Scientist: The target is a pyrin domain-containing protein from Salarias fasciatus: MVSKMSSDPEVLLGILDQLLEDDFKRFKFHLSNIGVFEGCRAIPAGQLETLDKPDTARRIHQTYSNHAPELMKLVLEKIGKKHIWDEHTKKAPQPEGKHWKHKLV

The starting minibinder is: GPKKLSEEEIEDLDFQLALANIQIDDMDEEQLKKFIKSFGKFVRKNFPNLIKLAEKAEKKLEESEEAMKKALKEVIKEVYKELEKLEKKLSQ

Structure prediction before any mutation:
């Protein structure tokens, strides 16, 4: 089951603050590509492009609610920055978590 | 894609499917209908061997939204298996 990871915008912001500017741009790029399939919630790319880190954290919280932490983790993994997620949440490293593709069941 | 997907395209598809999978449980009926329409088109185009499974999932809405959500996640899981096979071929 799920221990609910905090979706508090302040927690999300703390993670984003650890991204370098180029990584933050890549984060927003992949975040804006959510919703290839209709019916999925998405933040339009035009809206994301102008948001700084605090506004992005708030928008992620507003759009994805309780799913915001898992979505954040997935996007960080996509840009090669999962270690930032692990360190910020202070969880023990997941032994076989490197292949996120097969862990969504 | 009838064809060969690049490694980048496979990774992007895995990512998009992961994002869809975590949202399905919160979808209402309107969102589910939109999702199965676009997801079914994707499966039909790229994974013809899974068409019957996807059609079965679509019909589950007649039973309940929960039945459809579970069936859709199963189709997504099978697509992941296919993507894994493709990725292994490219890395070998």
């Amino acid at each position: 089951m799920v221990s609910k990871m905090s979706s508090d915008p302040e927690v999300l912001l703390g993670i984003l603050d650890q991204l370098l500017e180029d990584d933050f741009k890549r984060f927003k790029f992949h975040l804006s590509n959510i919703g290839v399939f209709e019916g999925c919630r998405a933040i339009p790319a035009g809206q994301l492009e102008t948001l700084d880190k605090p506004d992005t954290a708030r928008r992620i919280h507003q759009t994805y609610s309780n799913h915001a932490p898992e979505l954040m983790k997935l996007v960080l993994e996509k840009i090669g920055k999962k270690h930032i997620w692990d360190e910020h949440t202070k969880k023990a490293p997941q032994p076989e978590g490197k292949h996120w593709k097969h862990k969504l069941v | 894609g009838p064809k060969k997907l690049s490694e980048e395209e496979i990774e992007d598809l895995d990512f998009q499917l992961a994002l869809a999978n975590i949202q399905i449980d919160d979808m209402d009926e309107e969102q589910l209908k939109k999702f199965i329409k676009s997801f079914g088109k994707f499966v039909r185009k790229n994974f013809p061997n899974l068409i019957k499974l996807a059609e079965k999932a679509e019909k589950k809405l007649e039973e309940s939204e929960e039945a459809m959500k579970k069936a859709l996640k199963e189709v997504i899981k099978e697509v992941y298996k296919e993507l894994e096979k493709l990725e292994k071929k490219l890395s070998q």

Colleague: All structures here are computed rather than measured, as is every verdict on whether a change helps, harms or preserves binding.

Scientist: Does D14->N + L19->F in the binder improve complementarity with the target?

Colleague: Yes, predicted binding improves, making this the current lead. Both sit in helix 1. L19 lay against target I34, L71 and L74; F19 reaches I34, C40, Y64 and L71, so the larger ring may fill this hydrophobic patch better. N14 only grazes target H102, where D14 had no stable partner. This candidate can't separate their effects.

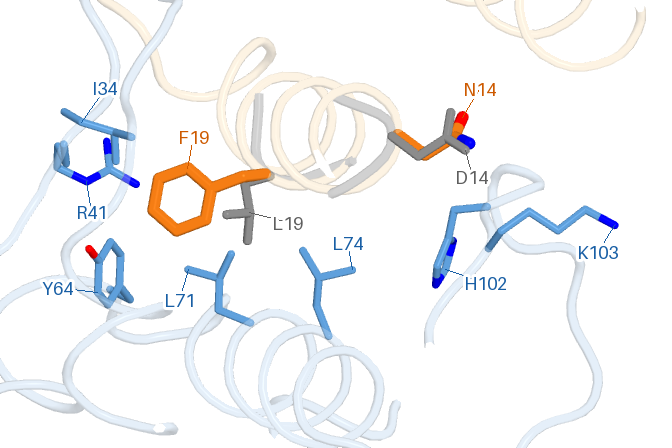
L19->F and D14->N near target I34, Y64, L71 and H102, with old side chains gray, new ones orange and target residues blue. Here and below, any dashes link polar atoms that lie close in one sampled model; the text goes by what most predictions agree on, which may be fewer bonds.

Scientist: Does D26->E + S38->K compromise recognition?

Colleague: Yes, predicted recognition suffers. E26 in helix 1 keeps the aspartate's hydrogen bond to target H67. In helix 2, S38 hydrogen-bonded to the backbone of target E38, whereas K38 hardly meets that residue. A short polar side chain may fit better there, though either substitution could be responsible.

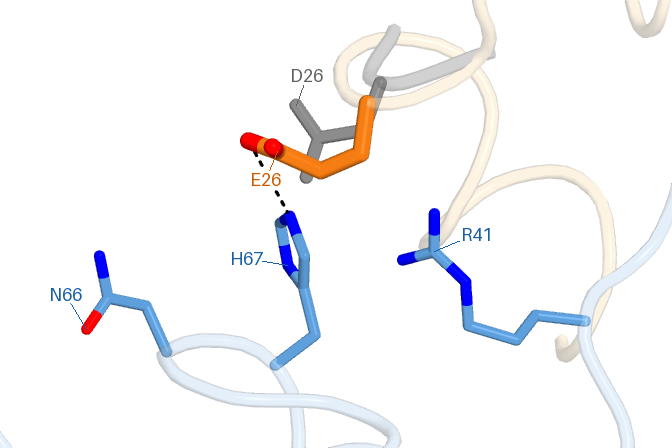
D26->E beside target R41, N66 and H67.

Scientist: How would Y80->F change the interaction?

Colleague: It is predicted to strengthen it, and becomes the current lead. Neither residue at this helix 4 position holds a lasting target contact. Binder F19 gains target L31, while binder F19 and F35 lose target C40. Removing the hydroxyl may act indirectly; the contacts don't settle it.

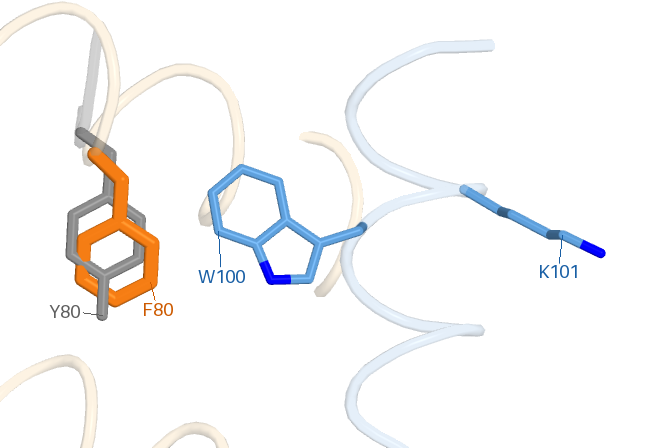
Y80->F with target W100 and K101.

Scientist: Does the F19->L variant hold on more tightly?

Colleague: Seemingly not; its modelled grip loosens. Leucine keeps target I34, L71 and L74 but misses L31 and Y64. This lone reversal suggests the ring's extra reach matters, so F19 stays.

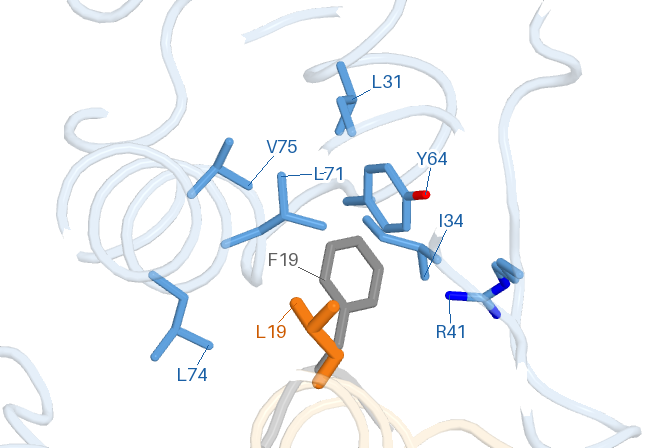
F19->L among target L31, I34, Y64, L71 and L74.

Scientist: Does I22->R make a better match to the target?

Colleague: No, predicted binding worsens sharply. I22 in helix 1 rests against target H67, E70 and L71. Arginine still reaches E70 and L71 and adds a salt bridge to E70, but that apparently can't repay placing a long, charged side chain at the hydrophobic patch's edge.

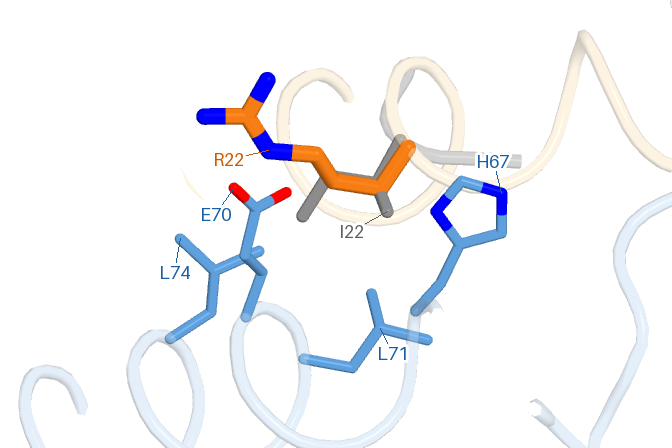
I22->R beside target H67, E70, L71 and L74.

Scientist: Does F19->L + Q23->S impair recognition?

Colleague: Yes, severely in the prediction. L19 retains only target I34 and L74. Q23 in helix 1 touched target C40 and R41 and hydrogen-bonded to the R41 backbone; serine keeps just C40. The drop exceeds that of F19->L alone, suggesting serine is too short.

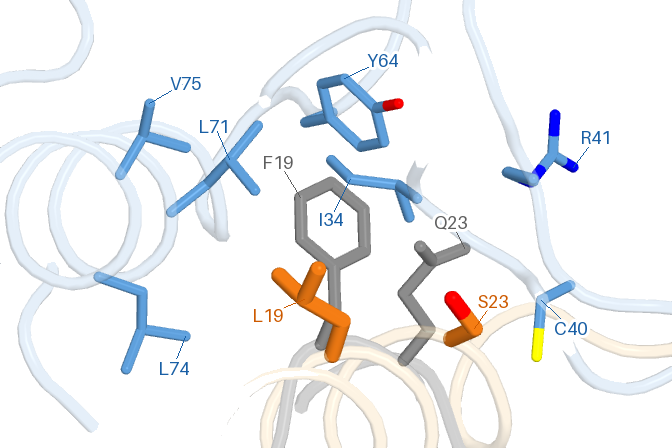
F19->L and Q23->S near target I34, C40, R41 and L74.

Scientist: What would F19->Y + A20->L do to the interaction?

Colleague: It is expected to weaken it greatly. Y19 hydrogen-bonds to the backbone of target R41 but leaves L31 and L74. Next door, A20 skimmed target C40; L20 instead meets target F37, which binder Q16 and L17 lose. The hydroxyl may pull the ring out of place, or leucine may crowd its neighbours.

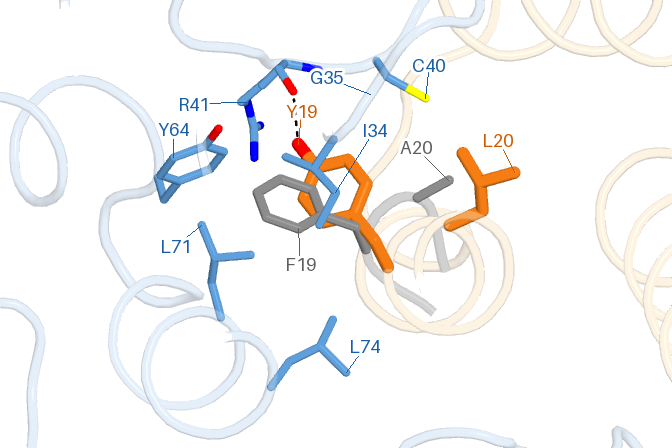
F19->Y and A20->L near target I34, G35, C40, R41 and Y64.

Scientist: Does the D12->I variant grip more firmly?

Colleague: Seemingly not; the computed hold slackens. D12 in helix 1 brushed target V36 and K78, while isoleucine engages neither. Binder Q16 also loses hydrogen bonds to the backbone of target N33 and V36. An acid may suit the spot near that lysine better.

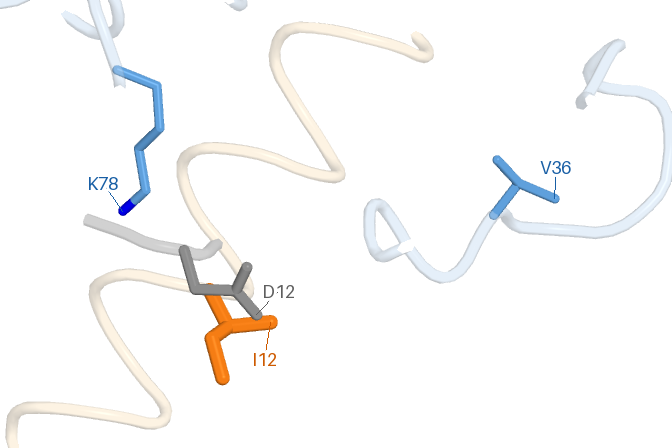
D12->I near target V36 and K78.

Scientist: Does N21->A + K77->E improve complementarity?

Colleague: Yes, binding is predicted to improve, and this becomes the current lead. Neither position, in helices 1 and 4 respectively, steadily touches the target before or after, so contacts don't explain it. Alanine favors helices and might stabilize the binder, but neither substitution is isolated.

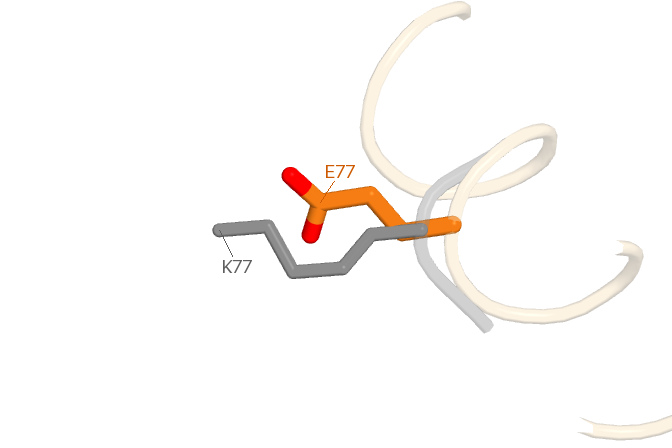
K77->E, with no target residue close enough to draw.

Scientist: Does A18->L + E87->K compromise recognition?

Colleague: No, predicted recognition is about the same, so the current lead stands. L18 in helix 1 keeps alanine's contact with target L74 and adds L104. K87 in helix 4 reaches target V105, where glutamate had no partner. These additions lie at the target's tail, which may be too mobile to reward them.

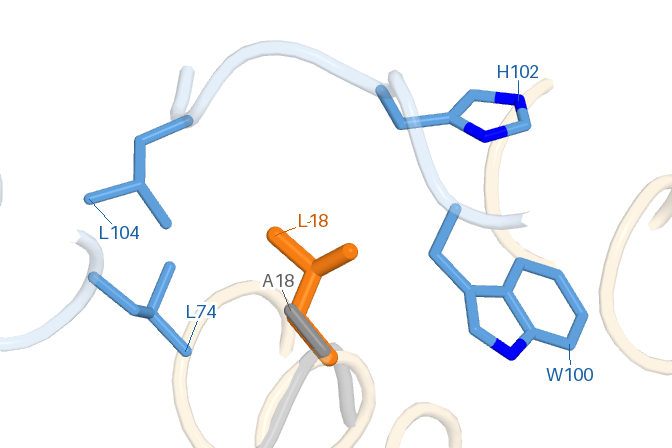
A18->L near target L74, W100, H102 and L104.

Scientist: How would Q23->V + K34->R affect the interaction?

Colleague: The prediction shows little change, and neither is kept. V23 gives up target R41 and its backbone hydrogen bond, keeps C40 and Y64, and gains L71. Hydrophobic contact may compensate for the lost bond. In helix 2, R34 lies against target E38 as lysine did.

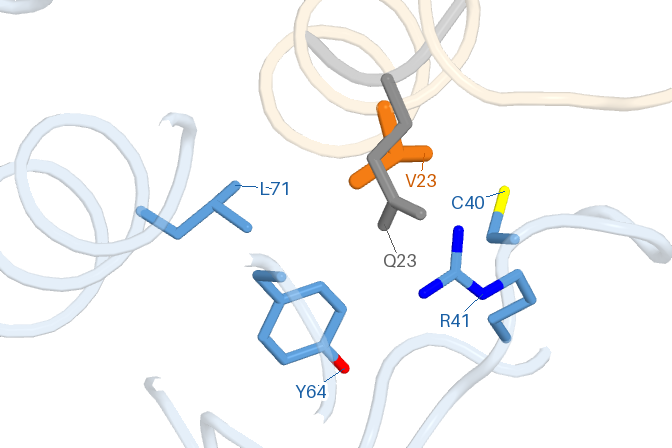
Q23->V among target C40, R41, Y64 and L71.

Scientist: Does the A54->S variant hold on more tightly?

Colleague: Seemingly not; its predicted grip stays similar. This helix 3 position has no lasting target contact with either small side chain, and alanine stays.

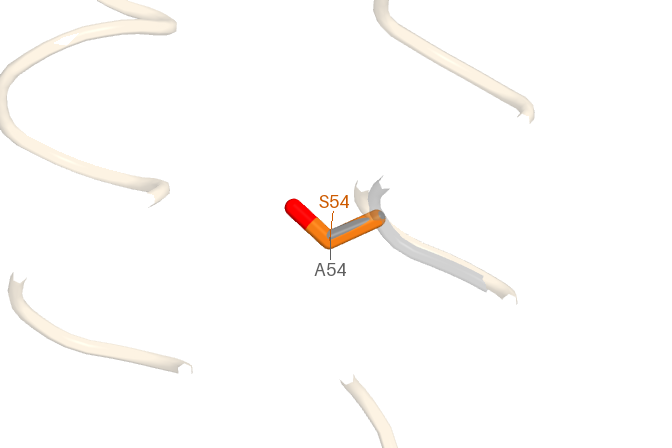
A54->S, with no target residue near enough to show.

Scientist: Does F15->E + Q31->Y improve the fit?

Colleague: No, predicted binding is far worse, and the binder can't be placed reliably, so new contacts are unknown. F15 in helix 1 covered target H30, I34, L74, V75 and K78; Q31 in helix 2 hydrogen-bonded to the backbone of target G39. A charge on that largely hydrophobic surface is a plausible cause, though tyrosine may contribute.

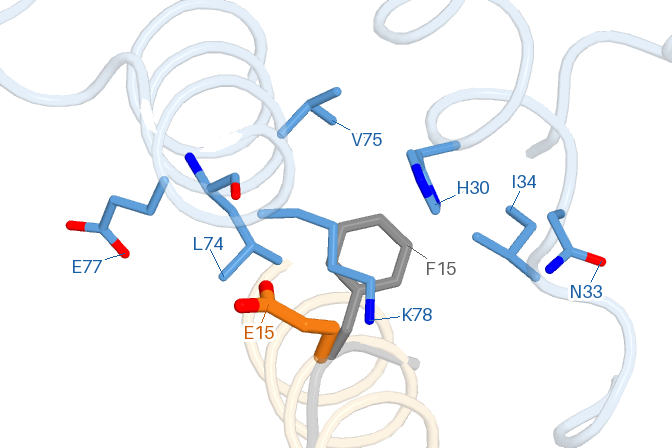
F15->E, laid onto the earlier design's pose, near target H30, I34, L74, V75 and K78.

Scientist: Does F19->M + Q23->M harm recognition?

Colleague: Yes, modelled recognition declines. M19 keeps target I34 and L71 but loses L31, Y64 and L74. M23 touches target I34, R41 and Y64 without glutamine's hydrogen bond. Being hydrophobic seems insufficient; flexible chains may fill the space less well.

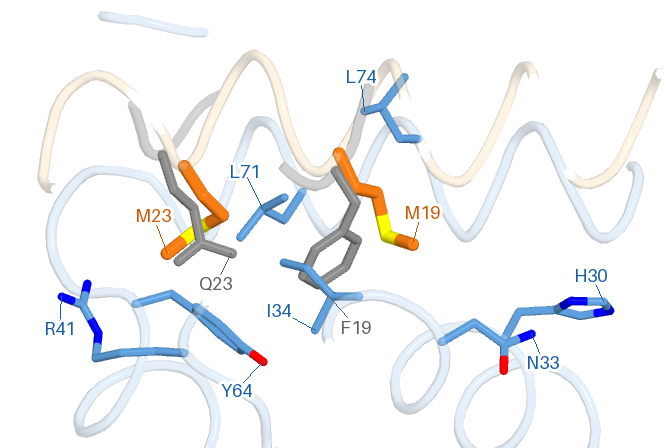
F19->M and Q23->M near target I34, R41, Y64 and L71.

Scientist: How would F15->D + F19->Y change the interaction?

Colleague: It is predicted to weaken it greatly. D15 forms a salt bridge with target K78 but abandons H30 and V75. Y19 hydrogen-bonds to target Y64 and the R41 backbone, again leaving L31 and L74. The new polar bonds apparently don't replace the lost hydrophobic coverage.

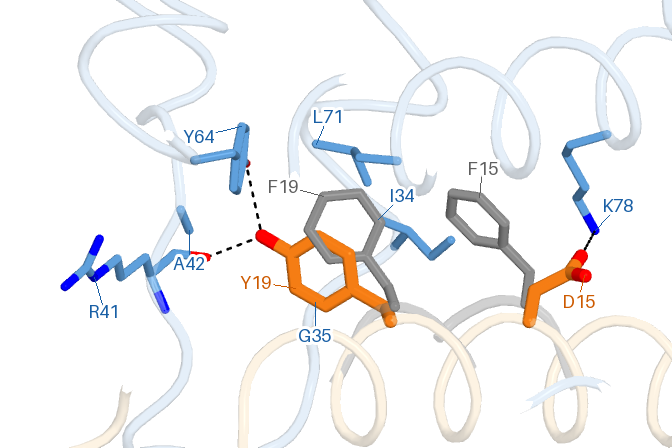
F15->D and F19->Y near target I34, R41, Y64, L71 and K78.

Scientist: Does the F35->Y + F39->E variant bind more snugly?

Colleague: Seemingly not; its computed grip is far looser. Both helix 2 phenylalanines pressed against target F37, and F35's backbone hydrogen-bonded to that of target E38. Neither replacement maintains a target contact. Added polarity probably disrupts this aromatic cluster, though the blame can't be divided.

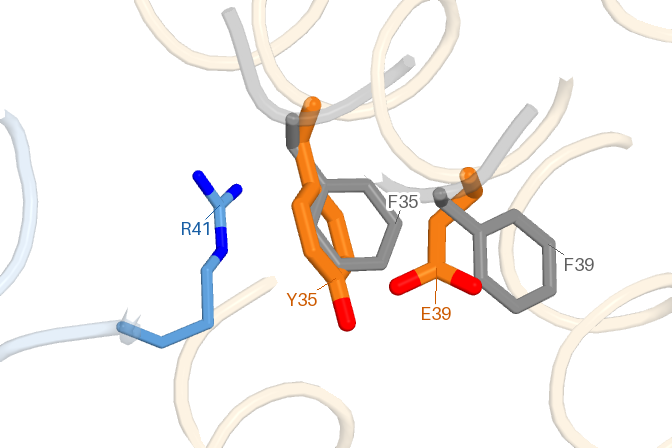
F35->Y and F39->E, with the old binder laid onto the new pose, near target R41.

Scientist: Which candidate is best overall?

Colleague: The one combining D14->N + L19->F + N21->A + K77->E + Y80->F, predicted to bind far better than the start, with a confidently modelled interface: GPKKLSEEEIEDLNFQLAFAAIQIDDMDEEQLKKFIKSFGKFVRKNFPNLIKLAEKAEKKLEESEEAMKKALKEVIEEVFKELEKLEKKLSQ

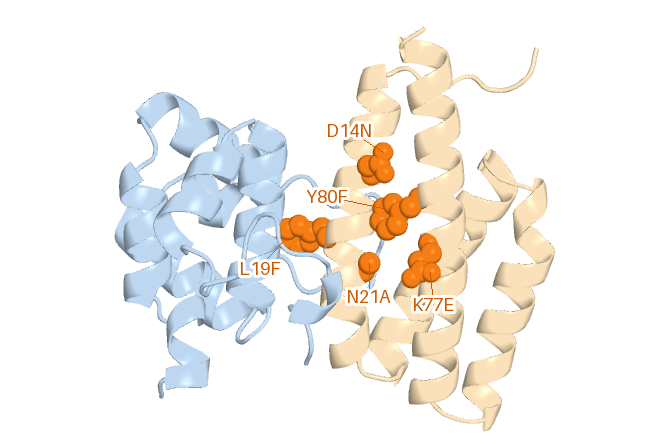
The final complex, with the target pale blue, the binder pale orange and side chains that differ from the start as orange spheres.

Scientist: What does this target want from a binder?

Colleague: The predictions favor phenylalanines at binder positions 15 and 19, with isoleucine at 22, covering the hydrophobic patch around target I34, L71 and L74. They also favor enclosing target F37 with binder L17, F35, F39 and F42.

Around these, the favored design uses binder Q16, Q23, Q31 and S38 to hydrogen-bond to the backbone of the target's N33 to R41 loop, D26 to engage target H67, and D12 near target K78. Position 23 appears to tolerate valine too.

The predictions disfavor leucine at 19, and candidates that put charges or hydroxyls into the hydrophobic positions fare much worse, even with new salt bridges or hydrogen bonds. Extra contacts with the target's tail bring no clear benefit, while substitutions away from the interface can help.